Reading mutations in a nanobody against a PemK/MazF toxin

The target is a bacterial PemK/MazF family toxin of a type II toxin-antitoxin system.

Target sequence: MGTVPVGWYPKRGEVYIVHLDKPRPAIVLSVDPINKFALDVCVVGITTVEHKKFSMRVPIKKGDGNLNLDCWAKCDQVTTLEKTLLRYPAIGVLSIHTLTKIEEQVKICLGFI

Starting nanobody, numbered sequentially along the chain rather than by an antibody scheme: QWQLVESGGGLVQAGGSLRLSCTASGFSFSTFSVGWYRQTAGNEREWVALIFVSGSTEYADSVKGRFTISRDNAKNTVYLQMNSLKPEDTAVYYCTANRLREIGPWVEEYWGQGTPVTVSS

Predicted structure:
């Protein structure tokens, strides 16, 4: 991770490039008090592969979050990552409509609803 | 075959201006977000500016009002106009371009080799 502004933390709904084995896009899903004070954040990944028979993925339209293609949030793959793996700055911010759908699908995937 | 080439760096006195260019070959910038980072010896890279596919721009607080990023998709080039330069702006400036890959969960990402900028007092 490069230099970040003093007081920076990733915010819920922001999309970051995450440096794992390869650079990957990820959506910050954890709430901002966690994002501010904890070492780690919770994210979900993005993929361009549609799984039409699985309701575990939420579509993201081209342009939402400044993303260049229609893609899907992988709501069954909630992951905890150190904040230092997020490359500042965010590459986009998802619309509240799409973020709300992702939140609801994650609740379903984790058995809350 | 896919390449980013930065140019326009050099030595300038404080208060001066430089225009950096980043030209892509082997691919079109039109579907990429393009940014500038800078790095001083012994330090991590610092984000400077970002221009999205839409043409929207973002700037680090340290350069707001002094630097302007722009794109010319017809020339396959992104510019960083740097005005009111300070000694603290001395760094190697790197261009980067990224987008989602068409297949899979990965980001397609390219970096230039960097262009040095020195601002003397």
């Amino acid at each position: 991770m490069g230099t970040v502004p003093v007081g920076w933390y990733p915010k819920r709904g922001e999309v970051y490039i995450v440096h794992l084995d390869k650079p990957r896009p990820a959506i910050v899903l954890s709430v901002d008090p966690i994002n501010k004070f904890a070492l780690d954040v919770c994210v979900v990944g993005i993929t361009t592969v549609e799984h039409k028979k699985f309701s575990m993925r939420v579509p993201i339209k081209k342009g939402d979050g400044n993303l260049n293609l229609d893609c899907w949030a992988k709501c069954d793959q909630v992951t905890t990552l150190e904040k230092t793996l997020l490359r500042y700055p965010a590459i986009g911010v998802l619309s509240i409509h799409t973020l709300t759908k992702i939140e609801e699908q994650v609740k379903i995937c984790l058995g809350f609803i | 075959q896919w390449q980013l080439v930065e140019s326009g760096g050099g030595l300038v006195q404080a208060g001066g201006s430089l225009r950096l260019s980043c030209t892509a070959s082997g691919f079109s910038f039109s579907t990429f977000s393009v940014g500038w980072y800078r790095q001083t010896a012994g330090n991590e890279r610092e984000w400077v500016a970002l221009i999205f596919v839409s043409g929207s721009t973002e700037y680090a607080d340290s350069v707001k009002g002094r630097f302007t990023i722009s794109r010319d998709n017809a020339k396959n080039t992104v510019y960083l106009q740097m005005n009111s330069l300070k000694p603290e702006d001395t760094a190697v400036y790197y261009c980067t371009a990224n987008r989602l890959r068409e297949i899979g969960p990965w980001v397609e990402e390219y970096w230039g080799q960097g262009t040095p900028v020195t601002v003397s007092s």

Every structure and binding effect here is predicted by computation, not measured.

Judge the T31S, L100H mutant against the starting design, our first baseline: does predicted binding drop? Yes, steeply. In the binder's CDR3 loop, L100 nestles among target residues P25, T48, L67, N68, L69 and C71, while T31 in CDR1 only grazes the target's N68. The mutant cannot be placed reliably on the toxin. A polar histidine plausibly suits this largely hydrophobic pocket poorly, although the two mutations are not tested separately.

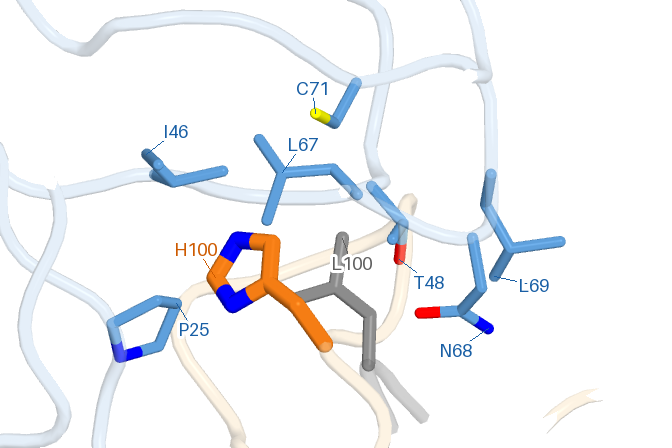
L100H overlaid on the earlier pose, with the old side chain gray, the new one orange, and target residues including P25, L67 and C71 blue. Dashes in these pictures mark polar contacts in a single prediction; the description keeps to bonds found in a majority of the models.

What happens to predicted affinity when L100T and E109D enter the binder? It falls sharply, and no convincing complex emerges. Threonine offers less hydrocarbon to the pocket that leucine fills. Aspartate keeps the charge of E109, which forms a salt bridge from CDR3 to the target's R87, but has a shorter reach. Either shortening could be responsible.

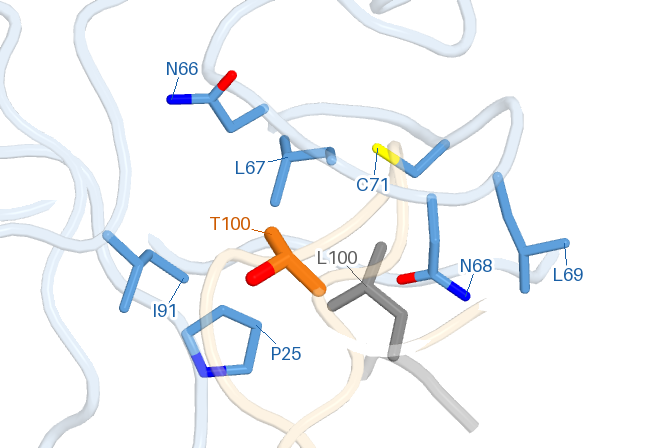
L100T overlaid on the earlier pose, among target residues including P25, L67, L69 and C71.

True or false: R101M with P105L changes predicted binding very little? False; it deteriorates badly. Both original CDR3 residues make only light contact, R101 with the target's T48 and L69, and P105 with its R24, P25, I46, T47 and K74. Such contacts hardly explain why the mutant's placement becomes uncertain, though altered loop shape is a possibility.

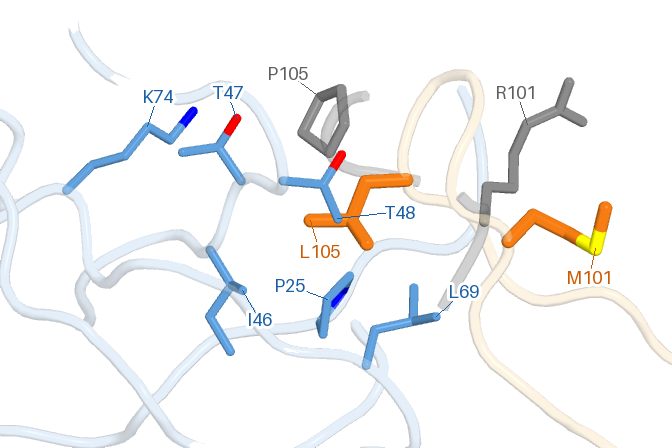
P105L and R101M with target residues P25, I46, T47, T48, L69 and K74.

How, is P105L expected to fare when paired with E109Y? Far worse than the baseline, again without a dependable binding position. Tyrosine cannot supply the negative charge that pairs with the target's R87. P105L is common to this mutant and the previous one, which makes it suspect, but neither isolates it.

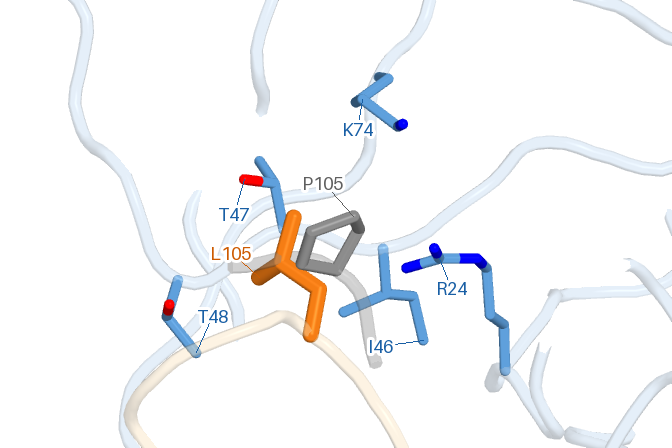
P105L beside target residues R24, I46, T47, T48 and K74.

Now judge R99Y alone: does modelled binding drop? Yes, by a wide margin. The binder's R99, in CDR3, rests against the target's N68, and with tyrosine there the complex is no longer well defined. A rigid ring may fit less readily than a flexible arginine, but the modest original contact does not account for so large a loss.

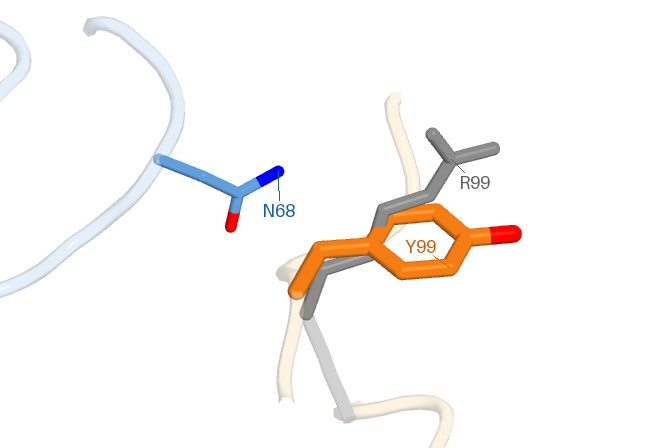
R99Y beside target residue N68.

What do F52N and W106E together do to predicted affinity? It rises, and this mutant becomes the baseline. In CDR2, F52 lies against the target's N66 and I91; asparagine gives up I91 but hydrogen bonds to N66. In CDR3, W106 leans on the target's K22 and R24, whereas glutamate forms a salt bridge with K22. The binder's Y37 also gains a hydrogen bond to the target's R87. Both mutations replace an aromatic ring with a polar group that complements its neighbor, so either may help.

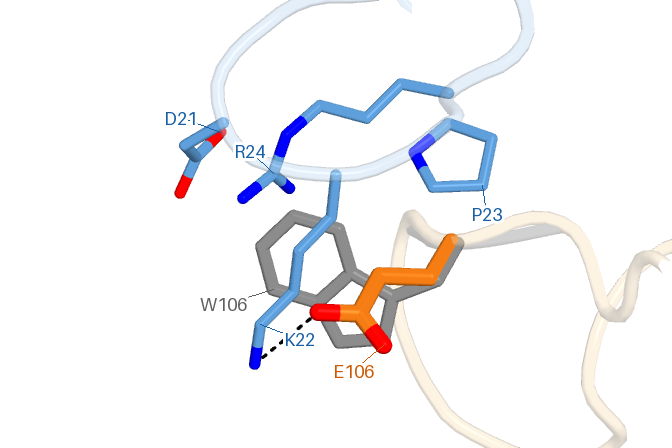
W106E with target residues D21, K22, P23 and R24.

True or false: E102L with V107N leaves computed binding much as it is? False; it weakens greatly, and the binder finds no clear seat. V107 in CDR3 fits against the target's I17, P23, R24 and P25, with a backbone hydrogen bond to P23. Asparagine would bring a polar amide onto that mostly nonpolar patch. This seems the likelier problem, since the binder's E102 bonds to the target's T48 through its backbone, but E102L may contribute.

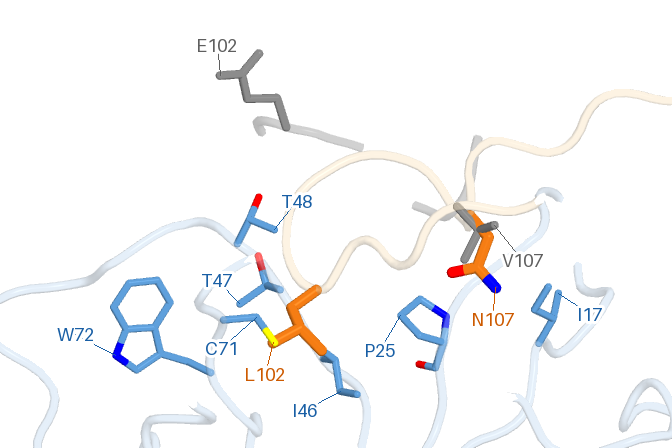
E102L and V107N overlaid on the earlier pose, with target residues including I17, P25 and T48.

Can you say briefly how R99N with P105E fares? About equally in the prediction, so neither mutation is kept. Glutamate replaces proline's light contacts with salt bridges to the target's R24 and K74. N99 settles against the target's N68, which R99 only brushes in this baseline, and the binder's E109 gains a hydrogen bond to the target's H19. Added contacts bring no net gain, perhaps because stripping water from charges and losing proline's rigidity both carry a cost.

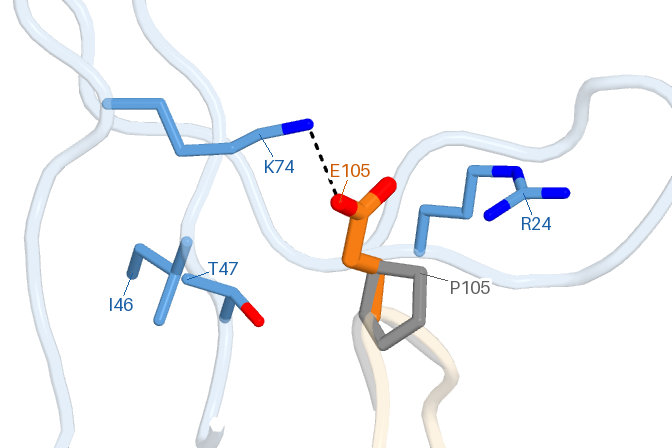
P105E with target residues R24, I46, T47 and K74.

Consider T31S with E109Q: is binding expected to drop? Yes, it drops. Binder position 31 skims the target's N68 with either side chain. Q109 touches the target's I17 and hydrogen bonds to its R87, but the salt bridge is gone. Since glutamine is nearly the same size as glutamate, the missing charge is the natural suspect, though T31S is not ruled out.

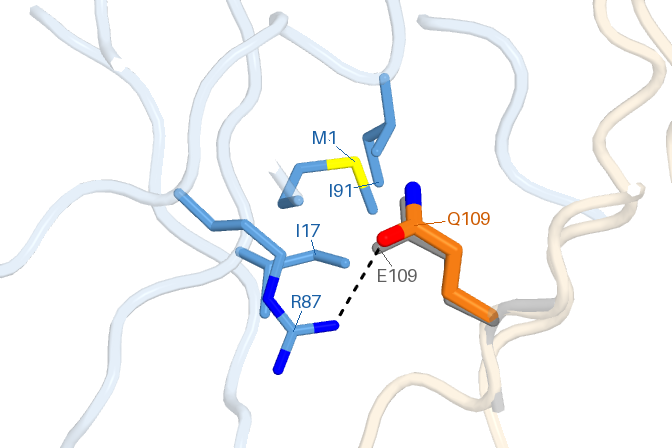
E109Q with target residues M1, I17, R87 and I91, the old binder overlaid on the new pose.

Where does predicted affinity go with R99Q? Far down. The binder's R99 has only a faint contact with the target's N68, and glutamine keeps no consistent contact at all. The binder shifts, losing the hydrogen bonds from its Y37 to the target's R87 and from its G104 backbone to the target's T48. Position 99 may therefore influence how the loop sits, although the earlier mutant carrying asparagine shows that arginine is not always required.

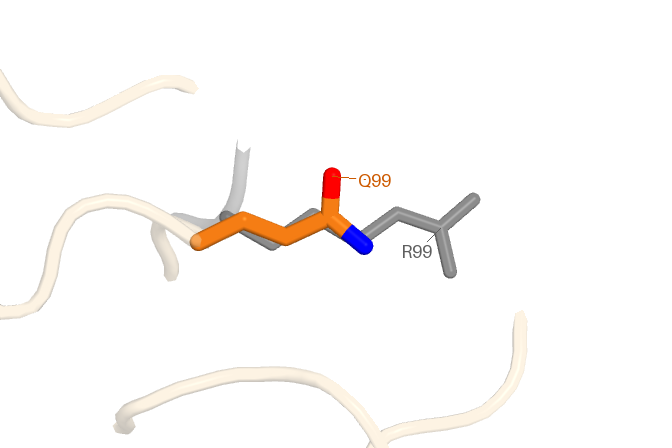
R99Q, with the old binder overlaid on the new pose and no target residue near enough to draw.

True or false: T96R with I103L makes little difference to modelled binding? False; it deteriorates. At the base of CDR3, T96 scarcely reaches the target's R87, whereas arginine presses a like charge against it, which probably repels. L103 lacks the backbone hydrogen bond that I103 makes to the target's T48, though the binder's R101 picks one up. The binder also loses hydrogen bonds from Y37 to the target's R87 and Y88, and from N52 to the target's N66.

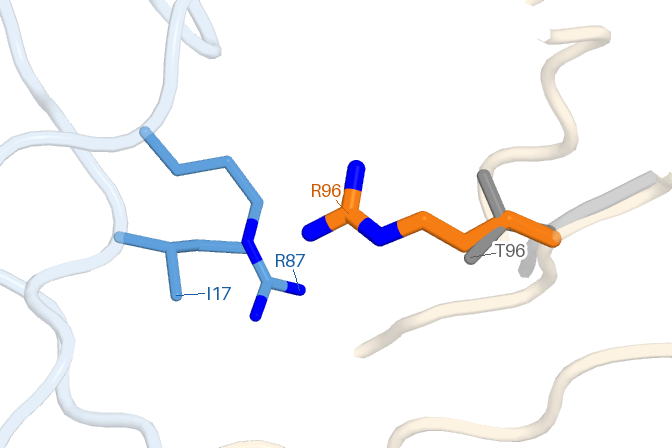
T96R beside target residues I17 and R87.

How would you sum up P105S with E106D against the baseline? It is predicted to fare better, and both mutations are carried forward. Unlike proline, serine has a backbone NH and a hydroxyl, and S105 hydrogen bonds to the target's R24 through its backbone and to T47 through its side chain. D106 stays against the target's K22 without the salt bridge. Elsewhere, the binder's R101 gains a backbone bond to the target's T48, while N52 loses its bond to the target's N66. Serine's new bonds may outweigh the losses, but the credit belongs to the pair.

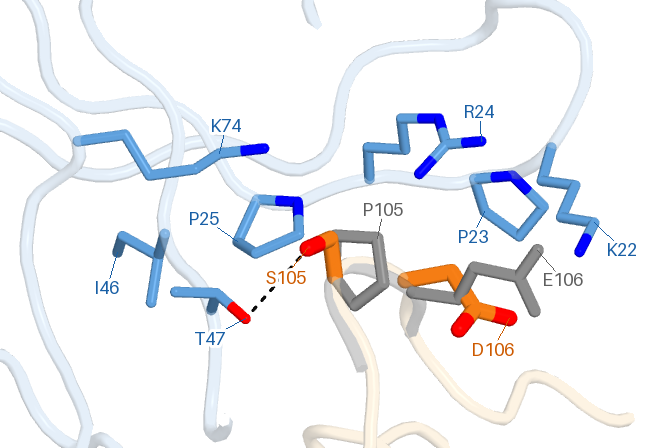
P105S and E106D with target residues including K22, R24, T47 and K74.

Judge R101Y with V107W: does computed binding drop? Yes, severely. Y101 loses the backbone bond to the target's T48. W107 keeps valine's contacts and extends to the target's L67 and I91, while the binder's L100 loses touch with the target's L67 and L69, and S105 loses its bond to the target's R24. New hydrogen bonds elsewhere do not compensate. One reading is that the large ring crowds L100 in its pocket.

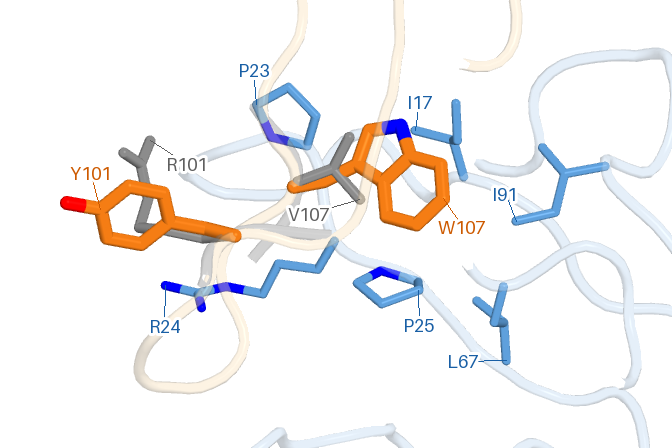
V107W and R101Y with target residues I17, P23, R24, P25, L67 and I91.

What happens to expected affinity with I103E and S105M? It holds steady, and the baseline stays. Methionine trades serine's hydrogen bonds for close contact with the target's T47 and K74. E103 gains a backbone bond to the target's T48 as the binder's E102 loses its own, and E102 takes over from L100 against the target's L69. These exchanges seem to cancel, and they suggest that position 105 has room for a long, flexible side chain.

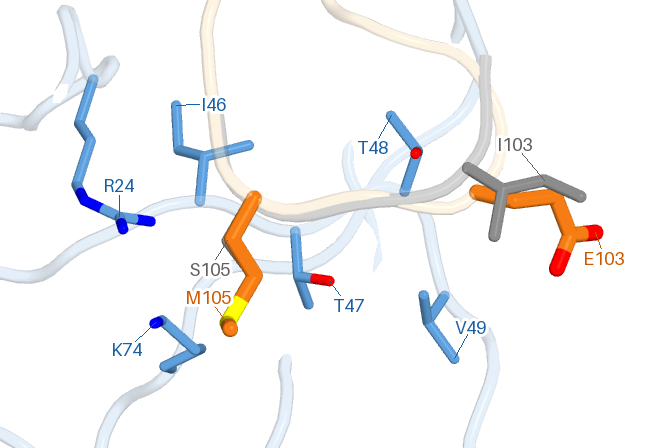
S105M and I103E with target residues including T47, T48, V49 and K74.

True or false: L100Y with S105D has little effect on predicted binding? False; it deteriorates drastically, leaving no trustworthy bound arrangement. Aspartate replaces a serine that bonds to the target's R24 and T47, yet an acid at 105 is tolerated in an earlier pair. Suspicion falls more on tyrosine, which may be too bulky for the pocket around the target's P25, L67 and C71.

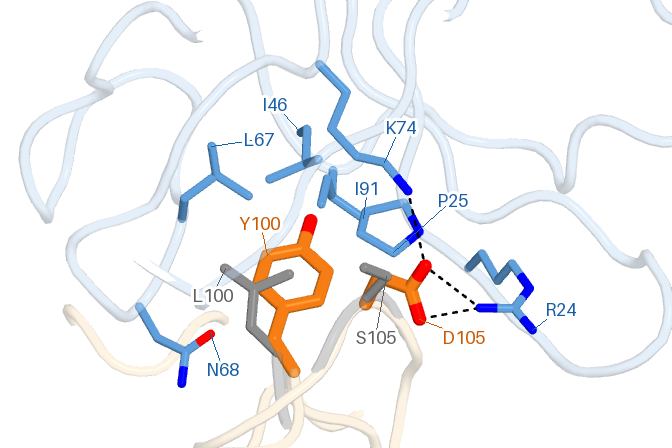
L100Y and S105D with target residues including R24, P25, L67 and K74.

In a word or two, how does D106W fare? Worse, by prediction. Restoring the starting tryptophan widens contact from the target's K22 to both K22 and R24, but removes a negative charge beside these basic residues. The binder's R101 also loses its backbone bond to the target's T48. This lone mutation suggests that complementary charge matters more here than covered surface.

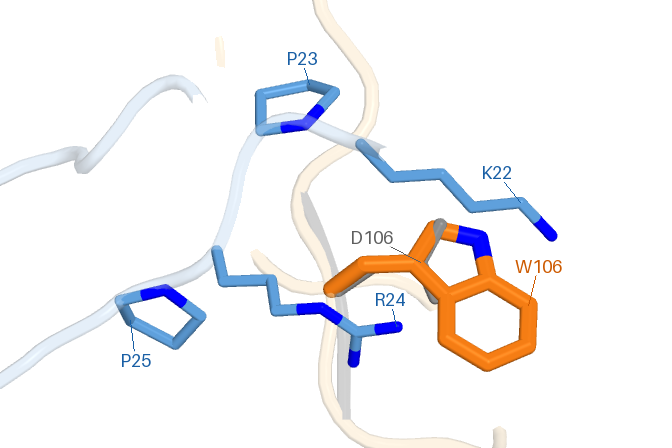
D106W with target residues K22, P23, R24 and P25.

Weigh E102S with E109W: does modelled binding drop? Yes, a long way. S102 preserves the backbone bond to the target's T48. W109 spreads over the target's I17, H19, P23 and R87 but forfeits the salt bridge, and the binder's S105 loses its hydrogen bond to the target's T47. Broader contact again appears a poor substitute for a charge pair, though E102S may share the blame.

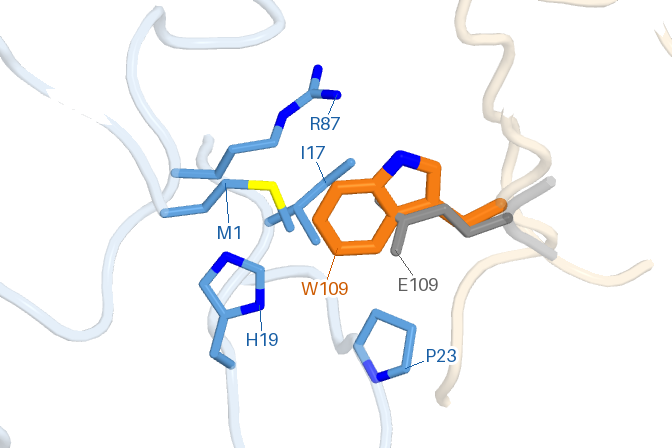
E109W with target residues M1, I17, H19, P23 and R87.

What happens to predicted affinity when N98Y is introduced? It rises, and the mutation joins the baseline. N98 in CDR3 lies against the target's I17, and tyrosine keeps that contact while reaching the target's I91 as well. An aromatic ring probably suits these hydrophobic strand residues better than a small polar amide does.

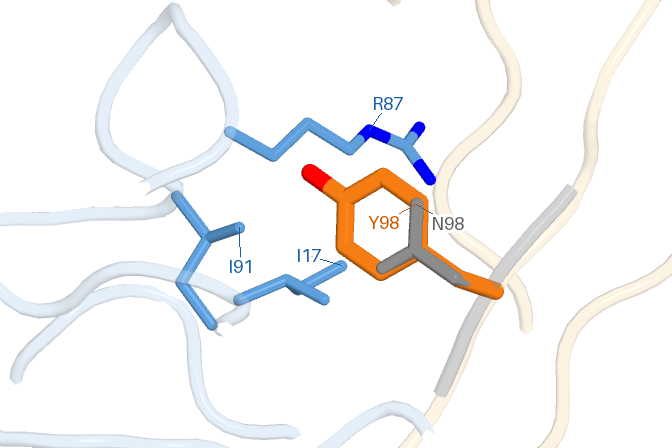
N98Y with target residues I17, R87 and I91.

True or false: I103E with V107I changes computed binding very little? False; it improves, and both are kept. I107 retains valine's contacts with the target's I17, P23, R24 and P25, perhaps filling the space more snugly. E103 turns a glancing contact into a backbone bond to the target's T48, while the binder's Y37, E102 and S105 lose hydrogen bonds to the target's R87, T48 and K74, respectively. Neither mutation is tested alone, so the gain belongs to them jointly.

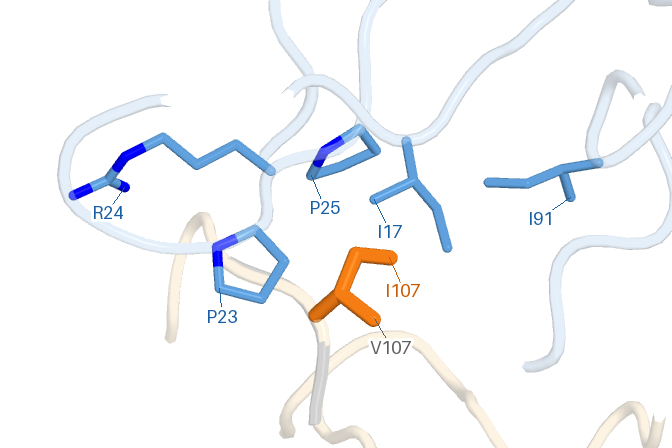
V107I with target residues I17, P23, R24, P25 and I91.

This mutant is the best of the series and is predicted to bind far better than the start, with a confidently modelled interface. It carries F52N, N98Y, I103E, P105S, W106D and V107I.

Final sequence: QWQLVESGGGLVQAGGSLRLSCTASGFSFSTFSVGWYRQTAGNEREWVALINVSGSTEYADSVKGRFTISRDNAKNTVYLQMNSLKPEDTAVYYCTAYRLREEGSDIEEYWGQGTPVTVSS

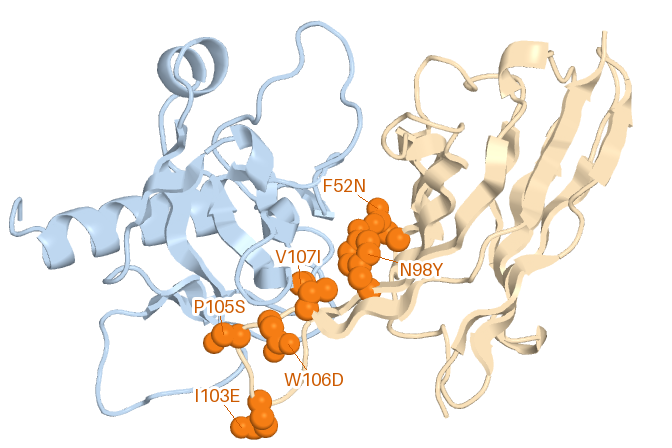
The whole final complex, with the target pale blue, the binder pale orange and side chains that differ from the start as orange spheres.

What, then, does this target want from a binder? The predictions favor a CDR3 with hydrophobic side chains of well-matched size: leucine at 100 against the target's P25, L67 and C71, isoleucine at 107 over its I17, P23 and P25, and tyrosine at 98 across its I17 and I91. They favor acids beside basic residues, with glutamate at 109 for the target's R87 and aspartate at 106 near its K22. Serine at 105 offers a hydrogen bond to the target's T47, though that position admits alternatives.

In the favored model, the backbone of binder residues 101, 103 and 104 holds the target's T48. Outside CDR3, the binder's N52 meets the target's N66, framework residues Y37 and W47 engage the target's Y88 and P89 stretch, and framework E44 and R45 bond to the target's G2 and T3.

The predictions argue against histidine, threonine or tyrosine at binder position 100, asparagine or tryptophan at 107, leucine at 105, replacing E109, and placing a positive charge beside the target's R87, all on the evidence of paired mutations. Single mutations argue against tyrosine or glutamine at 99 and tryptophan at 106. Overall, they reward a side chain whose size and charge match its surroundings more than one that simply touches more of the target.